Biochemist: The target is a BLUF domain-containing protein from Marivita.

Target sequence: MPTTEMLHQIVYVSKPTRSMALSEVRELLIKAQINNHFKDVTGMLLFDGDTFLQVLEGPEDTVMTLFEKIERDPRHTQFTSLVQRKIPQRDFGDWSMGLAHIESKHMRSLPGLMDIQSARSMLSKSGAAESLVSLIKFRYGDSDKDAEVA

Starting minibinder: MKKLKIKLKKLEGNIVEIDTPKAKFDGEFVYDDGTNPLNPEPPQPLIVDKYNGFDAIKKFTKEDSEQILEEAKKLYPEIFEKFKKLQ

All effects on binding here, like the structures, come from computation rather than measurement. What does P37L+L38V+F60L do in the first step?

Structural biologist: It gives a predicted gain and becomes the parent, the design to beat. In a binder loop, P37 only leans on target R75, whereas L37 reaches target M20, L28, F52 and H76 and makes a backbone hydrogen bond to H76. V38 loses target L29 but adds a backbone bond to target Q54, while L60 keeps the bond to target H37. Leucine plausibly fills this greasy patch better than proline, though no substitution is isolated.

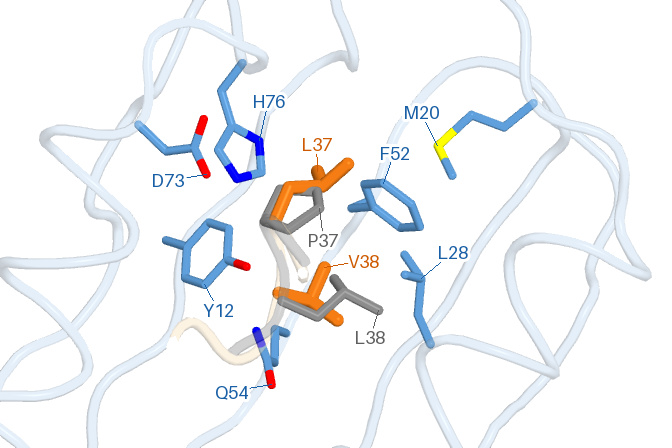
L38V and P37L near target M20, L28, F52, Q54 and H76, with old side chains gray, new ones orange and target residues blue. These views use one predicted model apiece and draw its polar contacts as dashes; a bond that most other predictions lack is treated as absent in the text.

Biochemist: What about T35S+L46F+I57F?

Structural biologist: Computed binding goes down, so the parent stays. S35 retains the backbone bond to target R75 but stops resting against it. On a binder strand, F46 spreads from target K31 to I34 and N35, and F57 in a loop also meets I34. Hydrogen bonds from binder Y31 and D32 disappear, although D32 gains a salt bridge to target K31. The culprit is unclear.

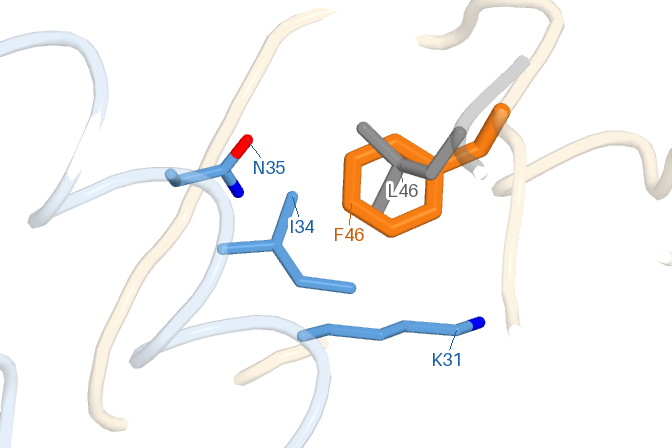
L46F beside target K31, I34 and N35.

Biochemist: And L60Y alone?

Structural biologist: That is a large predicted loss, with no reliable placement of the binder. L60 makes a backbone bond to target H37, and a bigger, more polar side chain may not fit there.

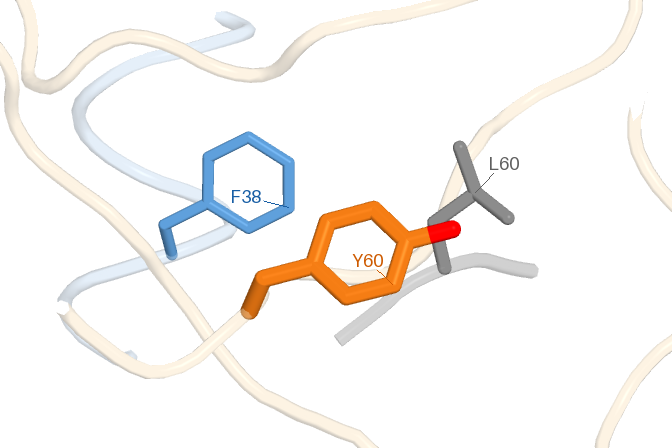
L60Y near target F38, with the variant laid onto the parent's pose.

Biochemist: How does N36Q+L37V+S65T fare?

Structural biologist: It is a far poorer predicted binder, and its docking is uncertain. In the parent, binder N36 bonds to the backbone of target L28, L37 fills the patch around target F52, and S65, in a helix, touches target F38. Glutamine might overshoot, or valine fall short, but I can't separate the effects.

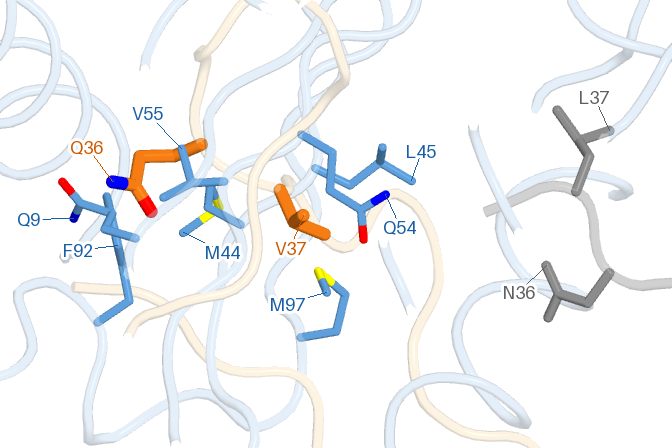
L37V and N36Q laid onto the parent's pose, with target M44, L45, Q54 and V55.

Biochemist: Next is T35S+E41Q+L46F.

Structural biologist: The calculation favors it, making it the new parent. S35 and F46 behave as before, and binder D32 again pairs with target K31. In the loop, Q41 replaces glutamate's salt bridge to target K39 with a hydrogen bond, so that charge pair seems dispensable. This differs from the second step only in having E41Q instead of I57F, suggesting that Q41 helps, F57 hurts, or both.

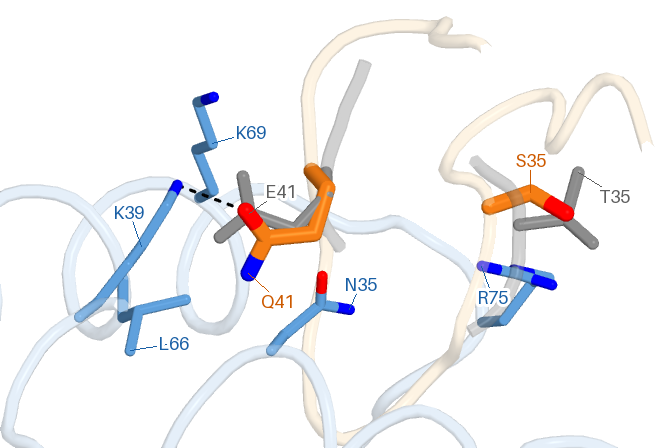
E41Q and T35S with target N35, K39 and R75.

Biochemist: What happens with G53R?

Structural biologist: Computed binding goes up, and this is carried forward as the parent. The loop glycine only grazes target I30, and the arginine finds no lasting partner, so its own contacts don't explain the result. Binder N52 now meets target I30 and binder V48 meets target K31, perhaps because replacing a flexible glycine settles the loop.

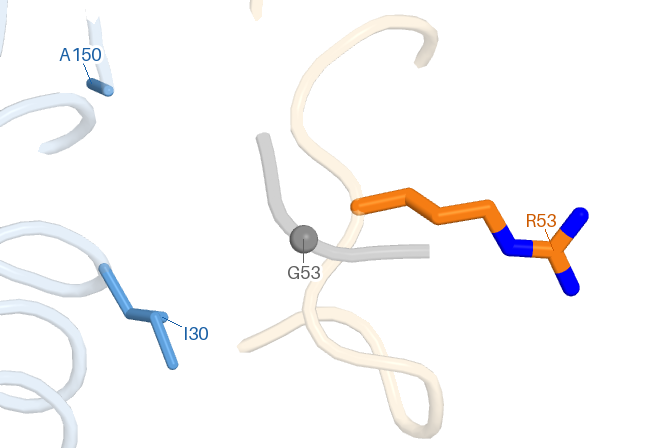
G53R with target I30 and A150.

Biochemist: And N39L+F46T+K58T?

Structural biologist: Together they are expected to hurt badly, and no dependable complex emerges. Binder N39 hydrogen-bonds to target N35 and N36, which a leucine side chain cannot do. Threonine also covers less than F46, and K58 makes a backbone bond to target H37. Any of these changes could contribute.

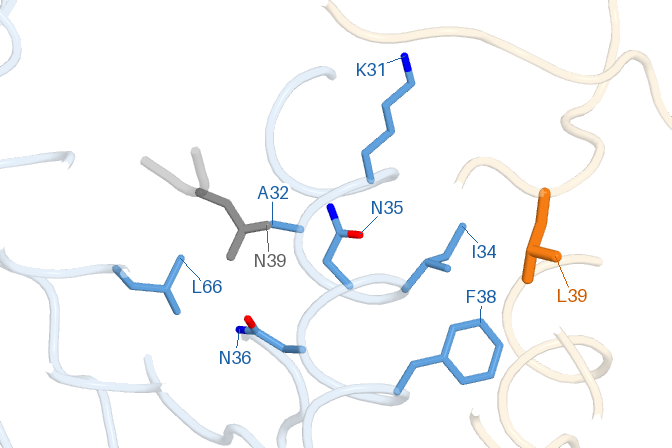
N39L laid onto the parent's pose, near target A32, N35 and N36.

Biochemist: What does Q41M+F46L+K62Q bring?

Structural biologist: Computed binding is essentially unchanged, and the parent stays. M41 trades the hydrogen bond to target K39 for nonpolar contact with K39 and L66. L46 lets go of target I34, while Q62 touches target F38 as the lysine does. These positions may be tolerant, or the effects may cancel.

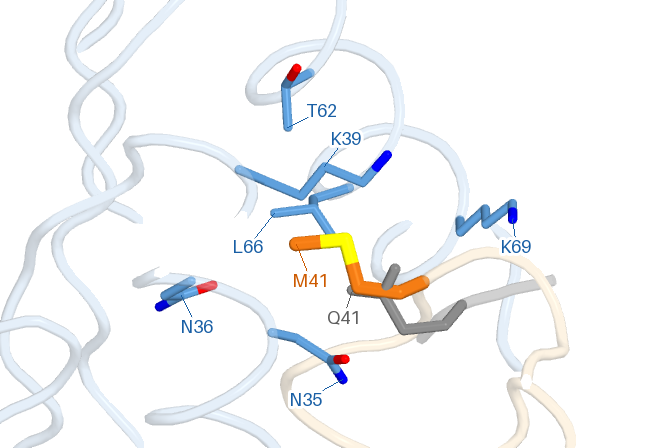
Q41M among target N35, K39 and L66.

Biochemist: How about L37H?

Structural biologist: The calculation strongly disfavors it. Histidine keeps leucine's neighbors, target M20, F52, R75 and H76, and adds D73, but the backbone bond to H76 is gone. A flat, polar ring probably suits this partly hydrophobic pocket less well.

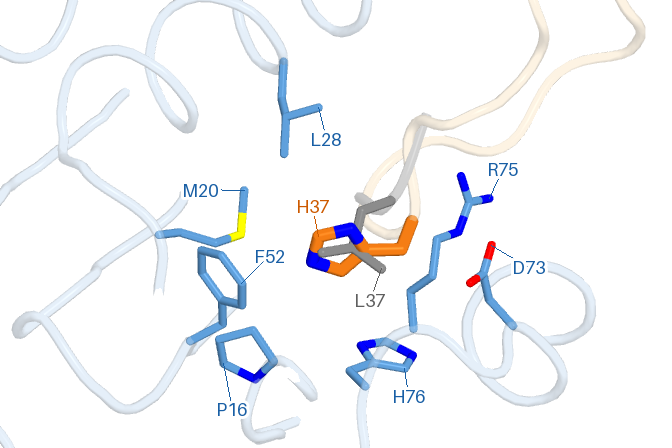
L37H surrounded by target M20, F52, D73, R75 and H76.

Biochemist: Then V30A+P40W+I47F?

Structural biologist: A large predicted loss, with no trustworthy binding arrangement. Binder V30 and I47 sit on strands and hardly reach the target, whereas P40 nestles against target L66, K69 and I70. Tryptophan there is a natural suspect, but the strand substitutions could also disturb the binder's fold.

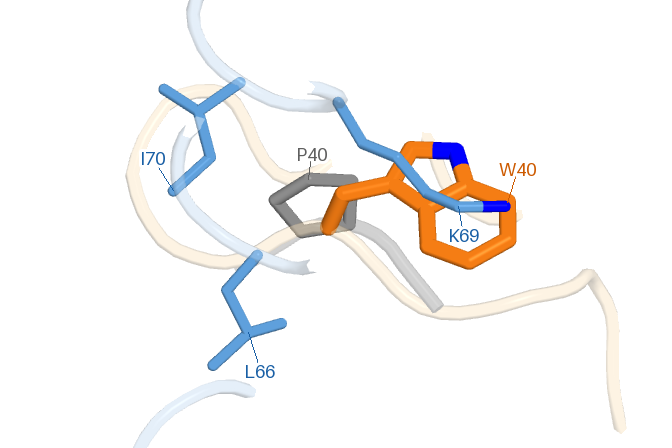
P40W beside target L66, K69 and I70.

Biochemist: What does I57W do?

Structural biologist: It makes a much poorer predicted binder. I57 lies against target I34 and F38. Tryptophan keeps I34 and adds a backbone bond to target H37, but loses F38. With phenylalanine here also part of a losing step, I infer that aromatic rings fit this spot poorly.

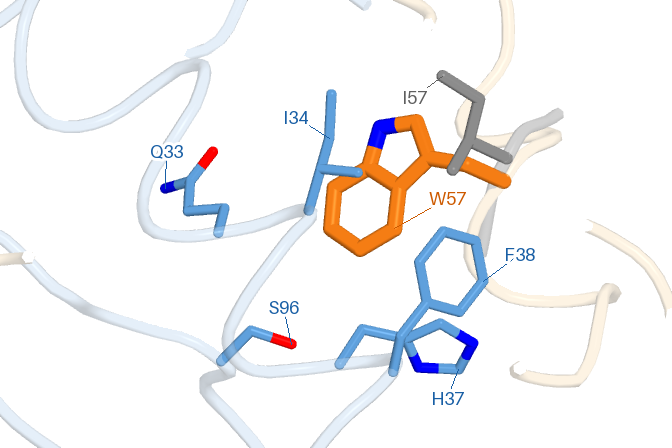
I57W near target I34, H37 and F38.

Biochemist: And V30A by itself?

Structural biologist: It is expected to hurt. The valine merely brushes target K31, and alanine makes no consistent contact. However, binder D32 loses its salt bridge to K31, binder V48 slips off K31, and binder F46 leaves target N35. Valine favors strands, so it may support the sheet that presents those residues.

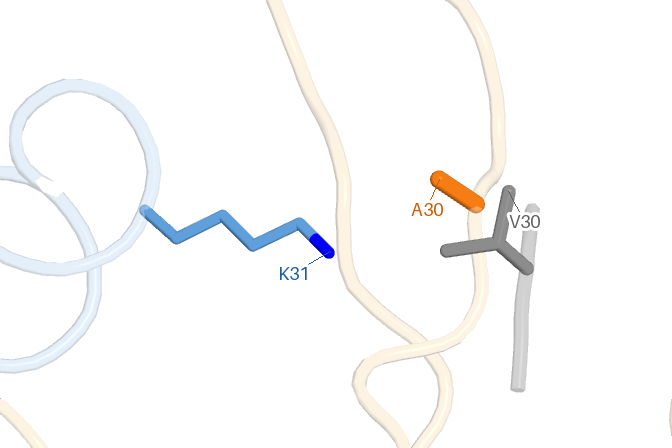
V30A with target K31.

Biochemist: What about P40W by itself?

Structural biologist: Computed binding goes down sharply. Tryptophan touches target T65 and K69 and makes backbone bonds to target N35 and K39, but abandons proline's contacts with L66 and I70. Binder L37 also loses its bond to target H76. The compact proline probably both fits the surface and shapes the loop, and its replacement could account for much of the earlier triple's loss.

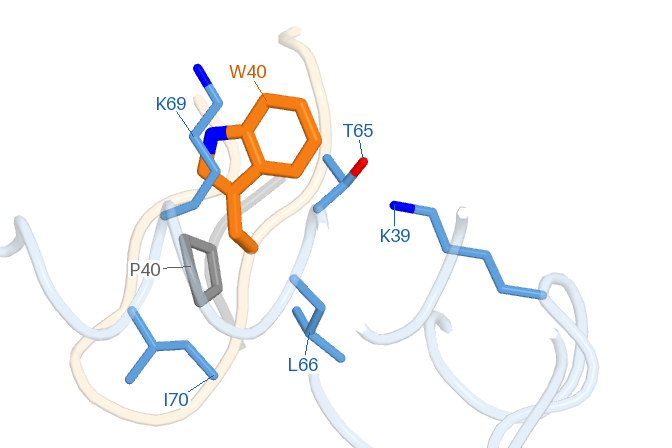
P40W with target K39, T65, L66, K69 and I70.

Biochemist: How does S35A+V38I+Q44E turn out?

Structural biologist: It is strongly disfavored by the calculation, and the local contacts say little about why. A35 keeps the backbone bond to target R75, and I38 keeps valine's partners, target L28, L45, F52 and Q54. On its strand, E44 loses only a faint touch with target N35. Binder P40, V48 and L60 each shed a contact, which may reflect a small shift in seating.

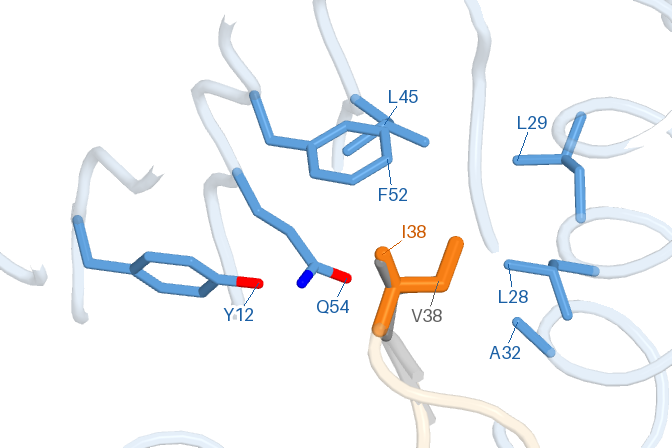
V38I among target L28, L45, F52 and Q54.

Biochemist: And L37M+I47V+N52A?

Structural biologist: That is a predicted loss. M37 preserves leucine's contacts, including the bond to target H76, and also reaches target P16. V47 remains peripheral, and A52 touches target I30 as the asparagine does. Binder P40 leaves target L66 and binder V48 moves from target K31 to I34, but nothing clearly explains the drop.

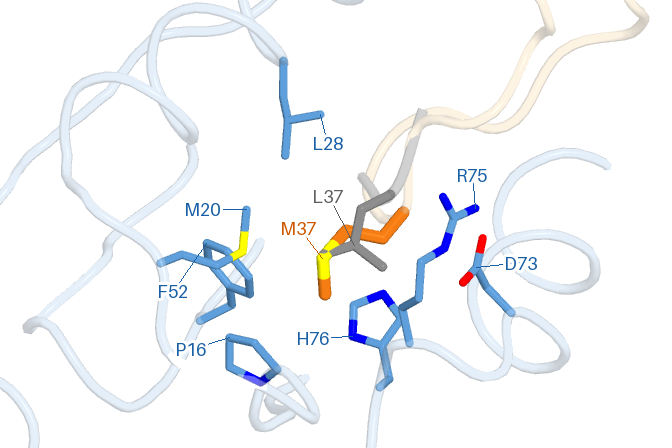
L37M with target P16, M20, F52, R75 and H76.

Biochemist: What comes of D32Y+S35T+L37E?

Structural biologist: Computed binding goes far down, and the binder sits differently. E37 leaves the pocket around target F52 to form a salt bridge with target K39. T35 loses the bond to target R75, and Y32 exchanges the K31 salt bridge for target I34, N35 and F38. The cost of burying a charge may drive the move, though the other substitutions could share the blame.

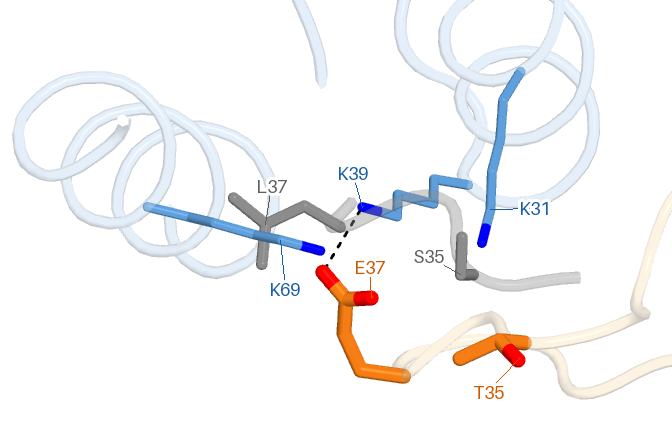
L37E and S35T with target K31, K39 and K69, with the parent laid onto the new pose.

Biochemist: And N36Y?

Structural biologist: It is expected to hurt severely, leaving the binder's position unresolved. Binder N36 rests against target L28 and hydrogen-bonds to its backbone. Tyrosine is probably too large to reproduce that geometry, and the step with the longer glutamine here also fared poorly.

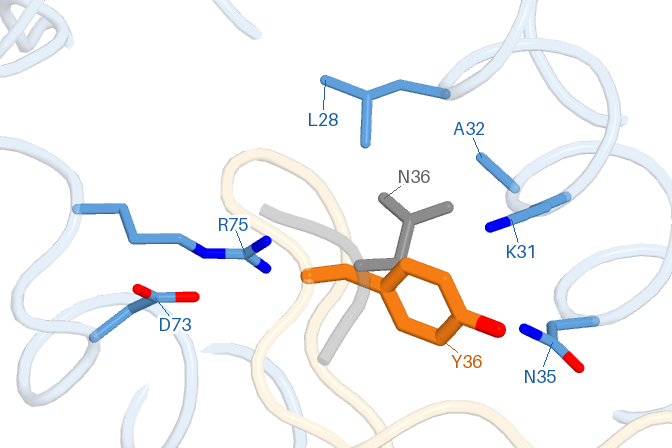
N36Y near target L28, K31, A32 and N35.

Biochemist: Which design comes out best overall?

Structural biologist: The parent established by G53R, carrying T35S+P37L+L38V+E41Q+L46F+G53R+F60L. It is a far better predicted binder than the start, with a confidently modelled interface.

Final sequence: MKKLKIKLKKLEGNIVEIDTPKAKFDGEFVYDDGSNLVNPQPPQPFIVDKYNRFDAIKKLTKEDSEQILEEAKKLYPEIFEKFKKLQ

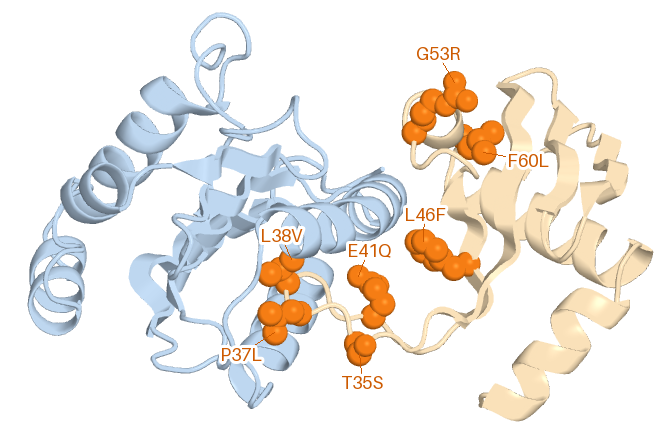
The whole final complex, with the target pale blue, the binder pale orange and side chains that differ from the start as orange spheres.

Biochemist: So what does this target want from a binder?

Structural biologist: The predictions favor a closely fitting loop at binder positions 35 to 41. It has leucine at 37 and valine at 38 against the hydrophobic patch of target M20, L28, L45 and F52, with backbone bonds from 35, 37 and 38 to target R75, H76 and Q54. Asparagines at 36 and 39 bond to the target helix running through L28, N35 and N36, and proline at 40 fits against target L66, K69 and I70. Position 41 appears to need no charge.

Along the target helix from I30 to F38, the favored design places binder D32 opposite target K31, with nonpolar cover from binder F46, V48, F54, I57 and L60, and backbone bonds from 58 and 60 to target H37. Valine at 30 and arginine at 53 are favored too, apparently as indirect support.

The calculations argue against bulky aromatics at binder positions 36, 40, 57 and 60, histidine and probably a charge at 37, and trimming 30 to alanine. Here, a snug fit that preserves the loop's hydrogen bonds seems to count for more than side-chain size.